The target was a germin-like protein from land plants (Embryophyta).

Target sequence: MALLQYPPGTVNPPHTHPRGTELLFIIEGTLEVGLVDTTNKLFTNVLYKGDIFAFPKGLVHFQINNDKYQTVTALAAFSSSNAGLVRLPNTLFNSSAPISDEVLEISFGVSGDVVKALRAQFA

Starting nanobody, numbered sequentially along the chain: QVQLVESGGGLVRTGGSLRLSCAASGSINSDYTMKWYRQAPGLQREWIATISSFGFVGYASSVEGRFTGSRENEETVYLYLNNLEPEDTAVYYCEVKHIFRFESYWGQGTQVTVSS

The two are predicted to dock like this:
């Protein structure tokens, strides 16, 4: 298990745990969470103190603390000691050998200027 | 399907006490969390307590110290309302929420009215 803290106004951006399901228990504060399933359907929930929520293995999910002042404290348990982490913005725009501009431009339907701007956020 | 029935609401004077209950009809088990909300006229629904299947009870700051939640069994929870104030006047709702599935059920609510 891990003790997690989400400072005020922060986002844990869209990510996956490829090899483990995550169970999250809220100790203090209020946390908004989201999950996208394999049909691209978004599920969101507001978790209060005492709530439990499961993020199924491999699915894209995120958390946001919308409170301006209070840190959220939670416990996380994973079904694997090696659940893994794929943080999507970093993987797409800051991989060690970059994904080509052509692939990103076509994949997102955007210009090279937009791709350059996105990469710059992670440099 | 799960159906929820809240009961125990009524009219009480300031400083009084009530016990609300929420009973689920249908199969629920320890994979469900039971929660209390309230809604005053013209306001948004407000979370007030979460009662987990393993005995943890979380409270909103507005009611902590005055309200006590408990779980009698997997299908029934109580909310003890003490030192009631006119601001506690609302319809009180129970929600049953599944930990692992996107599955939630609501009762129709029970009215609590606190007179001065």
């Amino acid at each position: 298990m891990a003790l997690l803290q989400y400072p005020p106004g922060t986002v844990n951006p869209p990510h996956t745990h490829p090899r483990g399901t995550e169970l999250l228990f809220i100790i203090e504060g209020t946390l908004e969470v989201g999950l996208v399933d394999t049909t691209n359907k978004l599920f969101t929930n507001v978790l209060y103190k005492g709530d439990i929520f499961a993020f199924p293995k491999g699915l894209v999910h995120f958390q946001i603390n919308n409170d301006k002042y209070q840190t959220v404290t939670a416990l996380a348990a994973f079904s694997s000691s090696n659940a893994g982490l794929v943080r999507l913005p970093n993987t797409l725009f800051n991989s060690s050998a970059p994904i080509s501009d052509e692939v990103l431009e076509i994949s997102f339907g955007v210009s090279g200027d937009v791709v350059k701007a996105l990469r710059a956020q992670f440099a | 399907q799960v159906q929820l029935v809240e009961s125990g609401g009524g009219l009480v004077r300031t400083g009084g006490s009530l016990r609300l209950s929420c009973a689920a009809s249908g199969s629920i088990n320890s994979d469900y969390t039971m929660k209390w909300y309230r809604q005053a006229p013209g306001l948004q629904r407000e979370w007030i307590a979460t009662i987990s299947s393993f005995g943890f009870v979380g409270y909103a700051s507005s009611v902590e110290g005055r309200f006590t939640g408990s779980r009698e069994n997997e299908e029934t929870v109580y909310l003890y309302l003490n030192n009631l104030e006119p601001e506690d006047t609302a319809v009180y709702y129970c929600e049953v929420k599944h930990i692992f599935r996107f599955e939630s059920y609501w009762g129709q609510g029970t009215q609590v009215t606190v007179s001065s």

All structures and binding outcomes here are predictions from modelled interfaces, not measurements.

The first variant, F102H, replaced a CDR3 phenylalanine that lay against the target's Leu35, Phe43 and Phe53. Placed in the starting design, it shifted predicted binding favorably and became the current lead. His102 gave up Leu35 and Phe43 but kept Phe53, and it both contacted Ala54 and hydrogen-bonded to its backbone. A ring able to pair with a backbone polar group apparently suited this site better than a purely hydrophobic one.

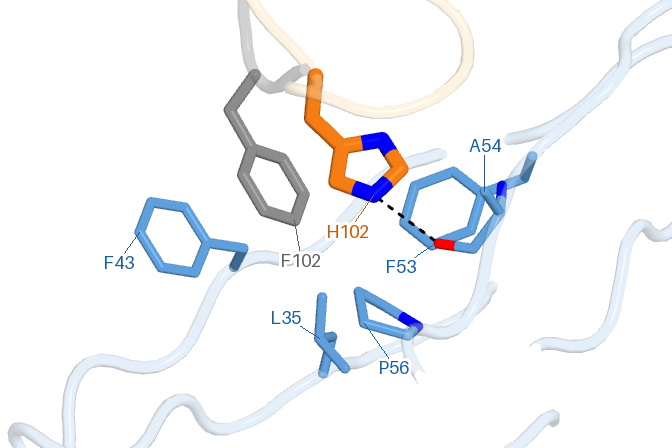
F102H, with the old side chain in gray, the new one in orange, and target residues including Phe43, Phe53 and Ala54 in blue. The close-ups each come from a single predicted structure, whose polar contacts are dashed; the description keeps to bonds found in a majority of the models.

F54V shortened a CDR2 residue that rested on the target's Phe25 and Ile52. The direction of predicted binding was downward. No reliable pose emerged, but valine is probably too short to cover this hydrophobic pair.

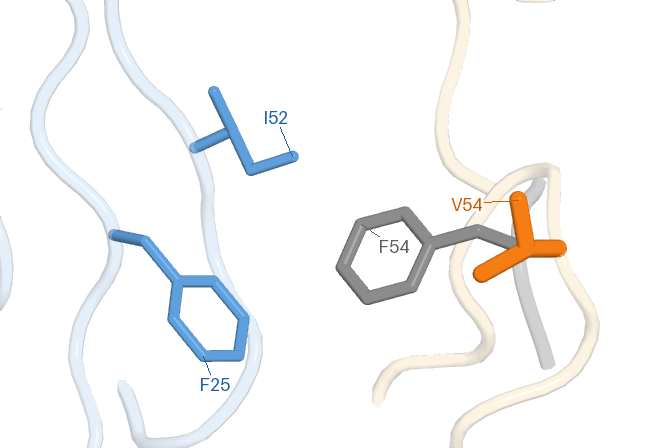
F54V, laid onto the earlier design's pose, beside target Phe25 and Ile52.

T50R altered a CDR2 threonine that sat against the target's Gly50 and Asp51. Grafting it onto the current lead greatly loosened the predicted grip. The binder could not be placed with confidence. Arginine might pair with aspartate in principle, but this close approach may have left it no room.

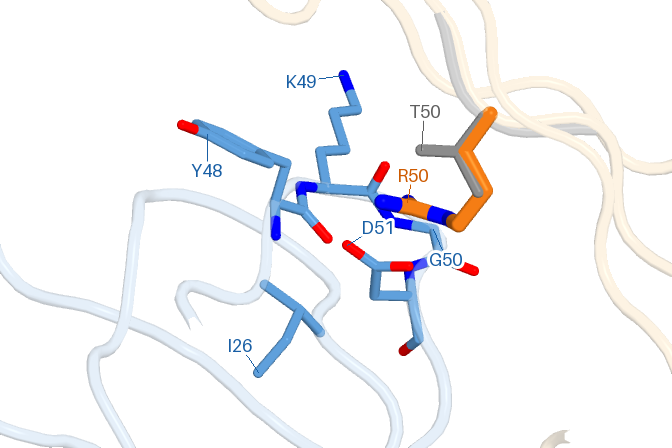
T50R, laid onto the earlier design's pose, near target Lys49, Gly50 and Asp51.

F56Y+H102F added a hydroxyl to the CDR2 ring contacting the target's Phe25, Lys49 and Gly50, and removed the histidine at the target's Phe53 and Ala54. Together they shifted modelled binding unfavorably, leaving no dependable pose. Reversing the earlier gain at position 102 was a plausible cause, although this variant did not separate the changes.

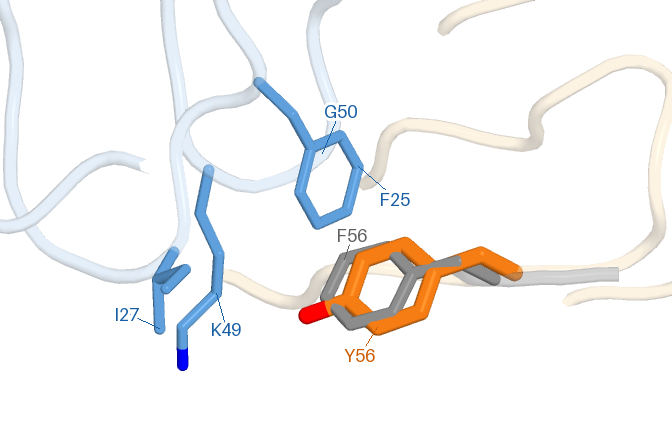
F56Y, from the paired variant, with target Phe25, Lys49 and Gly50.

G58A added a methyl group to a CDR2 glycine that only grazed the target's Lys49. Predicted binding declined, and the pose was uncertain. So faint a contact does not explain the loss; glycine may have been needed for clearance or backbone shape.

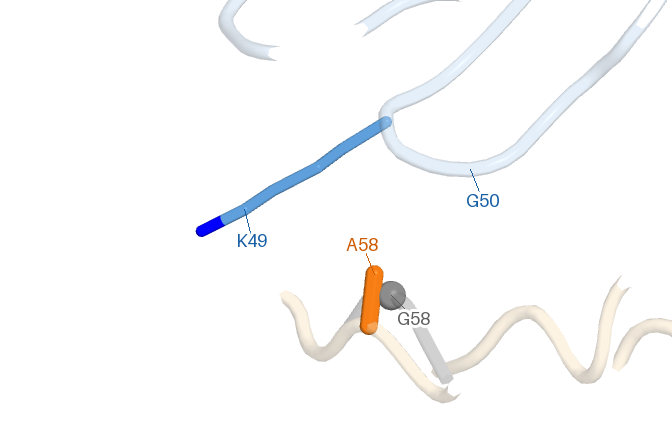
G58A next to target Lys49 and Gly50.

F56E+I99V changed both the ring over the target's Phe25, Lys49 and Gly50 and a CDR3 isoleucine that touched the target's Ile52 and shared a backbone-to-backbone hydrogen bond with Ala54. Introduced into the current lead, the pair sharply weakened its modelled hold. No trustworthy pose resulted. Both changes removed hydrophobic surface, so either could have contributed.

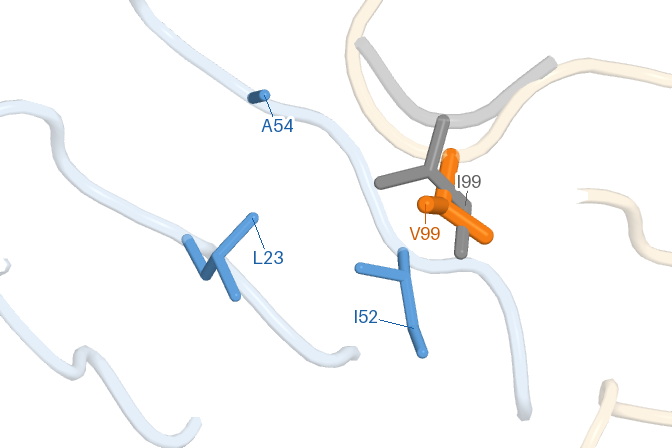
I99V, laid onto the earlier design's pose, with target Leu23, Ile52 and Ala54.

T50N+F56Y altered two CDR2 residues, the threonine against the target's Gly50 and Asp51 and the phenylalanine against Phe25, Lys49 and Gly50. The combination shifted predicted binding very unfavorably and gave no convincing pose. As with arginine, losing the compact, branched threonine may have spoiled a close fit, though asparagine was not tested alone.

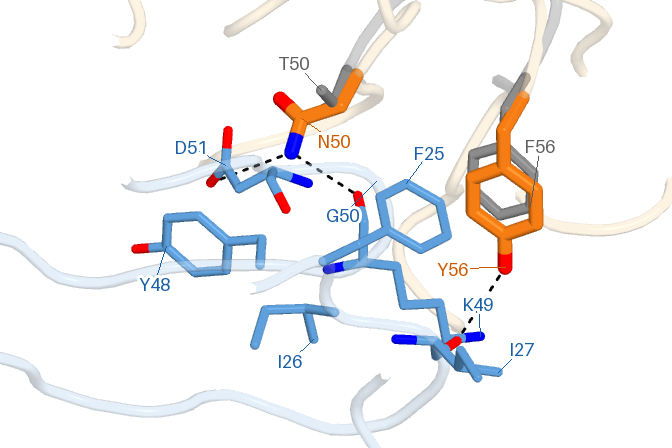
T50N+F56Y with target Phe25, Lys49, Gly50 and Asp51.

S52Q+Y59I replaced two CDR2 residues with marginal contacts, Ser52 to the target's Gly50 and Tyr59 to its Lys49. Predicted binding moved steeply upward, and both changes entered the current lead. Gln52 hydrogen-bonded to the backbone of the target's Gly50 and lay against Ile52, whereas Ile59 made no persistent contact. Glutamine's longer reach offered the more visible explanation, but neither change was isolated.

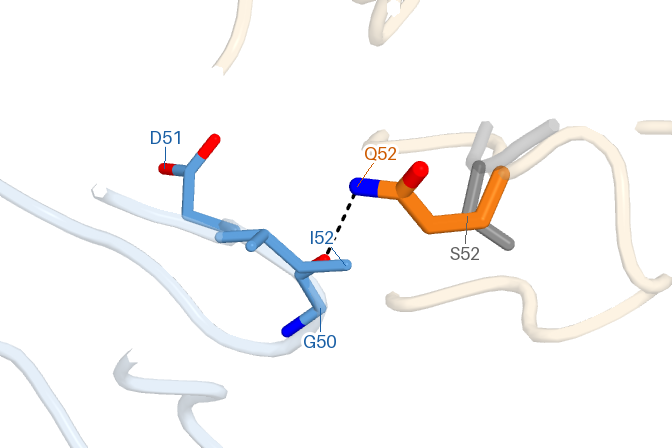
S52Q beside target Gly50, Asp51 and Ile52.

F56W+H102I enlarged the ring at the target's Phe25, Lys49 and Gly50 and replaced the histidine at its Phe53 and Ala54. Grafted onto the current lead, they loosened the predicted grip. Trp56 retained only Phe25, which the binder's Phe54 no longer touched, while Ile102 contacted Phe43 and Phe53 without the hydrogen bond to Ala54. Crowding by tryptophan, the missing bond, or both could have been responsible.

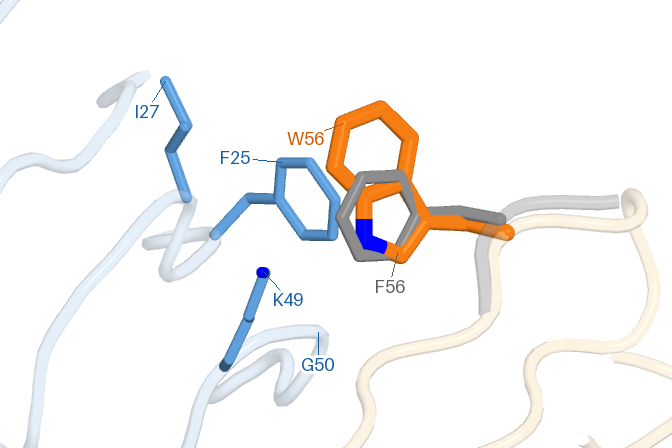
F56W with target Phe25, Lys49 and Gly50.

Q52F exchanged the glutamine that bonded to the target's Gly50 backbone and touched its Ile52. The change shifted computed binding strongly for the worse, and no credible pose was found. A rigid phenyl ring cannot donate that hydrogen bond and may have been too bulky for the space.

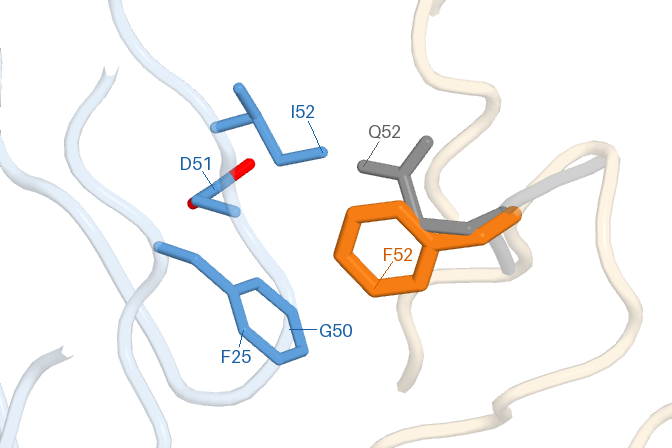
Q52F, laid onto the earlier design's pose, near target Gly50 and Ile52.

F56Y was then made alone, on the ring contacting the target's Phe25, Lys49 and Gly50. Predicted binding moved in neither direction appreciably, and the current lead stood. Tyr56 kept Phe25 and Gly50, though not Lys49. This tolerance suggested that the partner changes had driven the losses in the two earlier pairs containing F56Y.

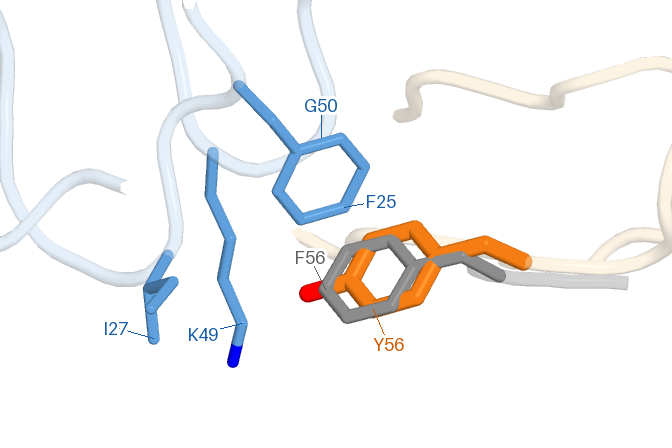
F56Y against target Phe25, Lys49 and Gly50.

K97Y replaced a CDR3 lysine that hydrogen-bonded to the target's Asn45 and formed a salt bridge with Asp51. Grafting it in improved the predicted grip, and it was carried forward. Tyr97 kept a bond to Asn45 and added packing against Phe53, while the binder's Thr50 switched its hydrogen bond from the target's Lys49 backbone to Asp51. The aromatic contact seemingly outweighed the salt bridge, perhaps because the binder's Lys35 already paired with Asp51.

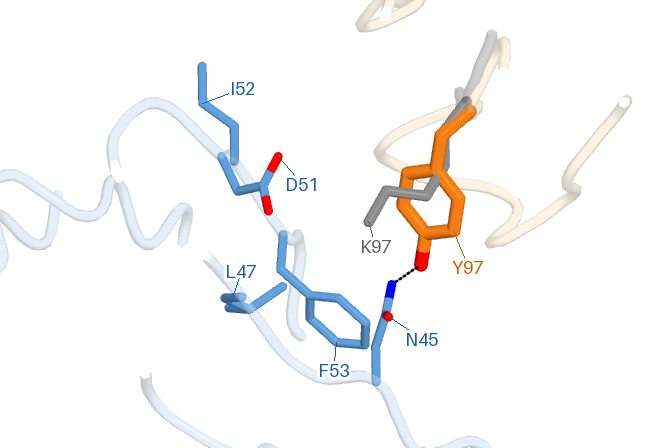
K97Y among target Asn45, Asp51 and Phe53.

Y97F removed the hydroxyl from the residue touching the target's Asn45 and Phe53. Placed in the current lead, it left modelled binding about where it was and was not adopted. Phe97 still met Phe53, but the Asn45 bond disappeared, as did the binder's Thr50 bond to Asp51 and its His102 packing on Ala54. The ring therefore seemed to matter more than the hydroxyl.

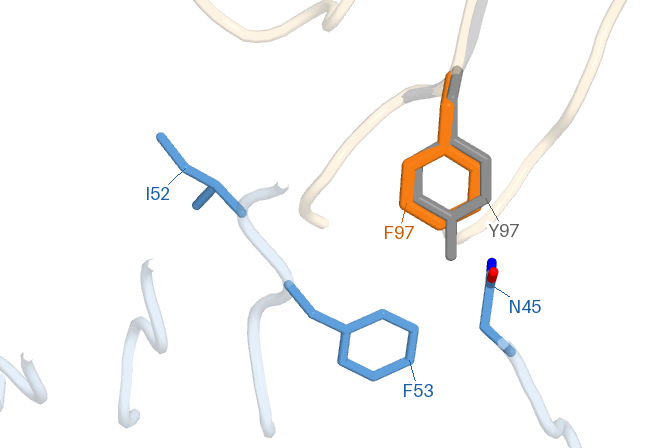
Y97F with target Asn45 and Phe53.

H102F, on its own, restored phenylalanine where histidine touched the target's Phe53 and Ala54 and bonded to the Ala54 backbone. Predicted binding went down. Phe102 reached more widely, to Leu35, Phe43, Phe53 and Pro56, but lacked that bond, and the bonds from the binder's Tyr97 to Asn45 and Ile99 to Ala54 also vanished. Broader hydrophobic contact apparently could not replace the polar anchoring of CDR3.

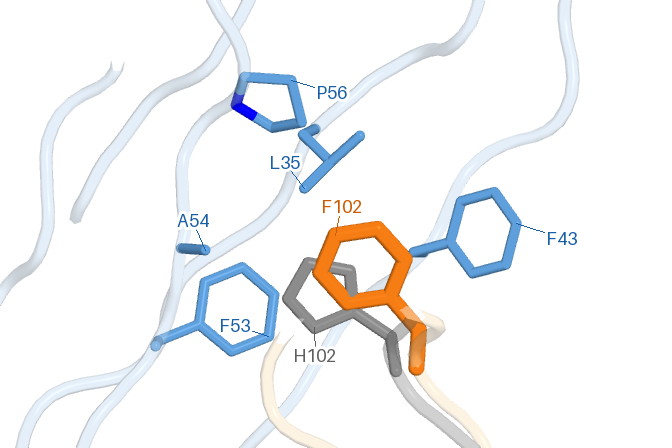
H102F with target Leu35, Phe43, Phe53, Ala54 and Pro56.

F56Y was revisited now that Tyr97 was present, again at the ring over the target's Phe25, Lys49 and Gly50. Grafting it on left the predicted grip essentially unchanged, so Phe56 was retained. Tyr56 kept all three contacts, while the binder's Thr50 bonded to the Lys49 backbone instead of Asp51 and its Phe54 lost Phe25. The hydroxyl again seemed to offer no net benefit.

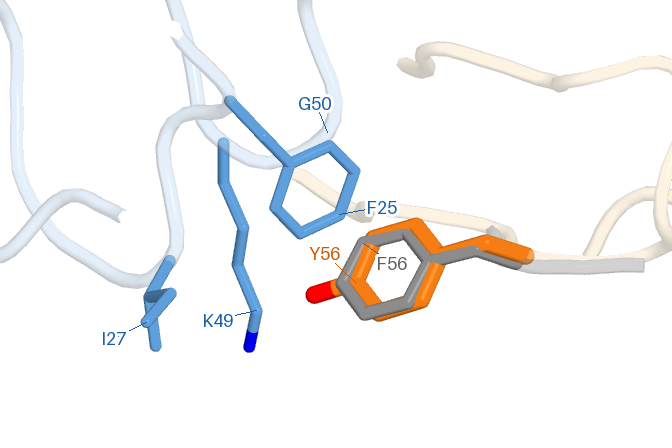
F56Y in the Tyr97 background, beside target Phe25, Lys49 and Gly50.

K35R+F56E changed the CDR1 lysine that lay against and salt-bridged the target's Asp51, along with the ring on Phe25, Lys49 and Gly50. The pair shifted predicted binding heavily in the unfavorable direction. Arg35 kept the salt bridge and added bonds to Asn45 and the Val46 backbone, and the binder's Tyr37, Val57 and His102 gained contacts. However, Glu56 had no stable partner, the binder's Phe54 lost Phe25 and Ile52, and its Thr50 lost the Asp51 bond. Uncovering the hydrophobic patch was the likelier cause, though arginine could not be cleared.

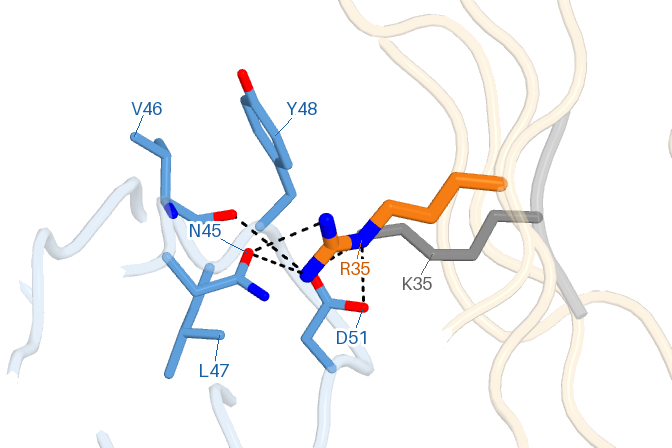
K35R with target Asn45, Val46 and Asp51.

Y97T put a small polar residue in place of the tyrosine that engaged the target's Asn45 and Phe53. Predicted binding fell steeply, and no pose could be trusted. Threonine was probably too short to reach the partners available to lysine or an aromatic ring.

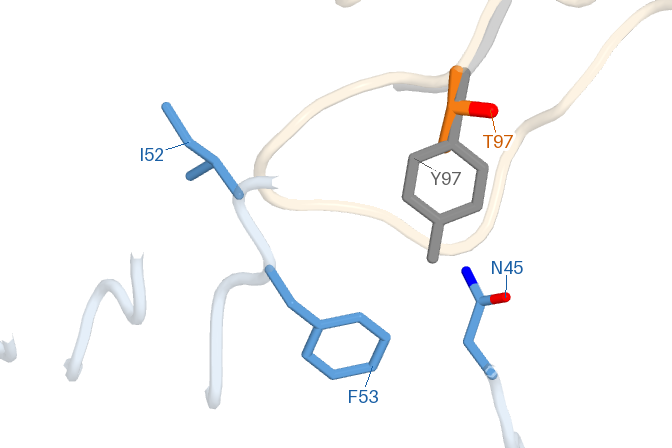
Y97T, laid onto the earlier design's pose, near target Asn45 and Phe53.

The best design overall carried S52Q+Y59I+K97Y+F102H. It had a confidently modelled interface and was predicted to bind far better than the starting nanobody.

Final sequence: QVQLVESGGGLVRTGGSLRLSCAASGSINSDYTMKWYRQAPGLQREWIATIQSFGFVGIASSVEGRFTGSRENEETVYLYLNNLEPEDTAVYYCEVYHIFRHESYWGQGTQVTVSS

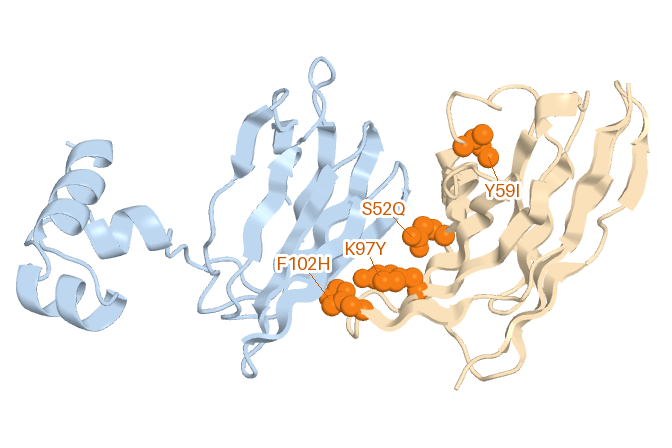
The final complex, with the target in pale blue, the binder in pale orange and the changed side chains as orange spheres.

The predictions favored a binder that covered this target's hydrophobic strand residues while hydrogen-bonding to the neighboring backbone. In CDR2, they favored phenylalanine at 54 and phenylalanine or tyrosine at 56 over the target's Phe25, a compact threonine at 50, glycine at 58, and glutamine at 52 reaching the target's Gly50 backbone, a gain seen together with Ile59. In CDR3, they favored an aromatic ring at 97 against the target's Phe53 and histidine at 102 bonding to its Ala54 backbone. The binder's Ile99 and Phe100 covered the target's Ile52, Leu23 and Ala54, its Lys35 paired with Asp51, and its framework Trp47 met Tyr48, although none of these four was varied alone.

The predictions disfavored shrinking the rings at 54 or 97, placing arginine at 50, phenylalanine at 52 or alanine at 58, and trading the histidine at 102 for wider hydrophobic contact. Glutamate or tryptophan at 56, asparagine at 50, valine at 99 and arginine at 35 appeared only in unfavorable pairs, so the case against each of them was less certain.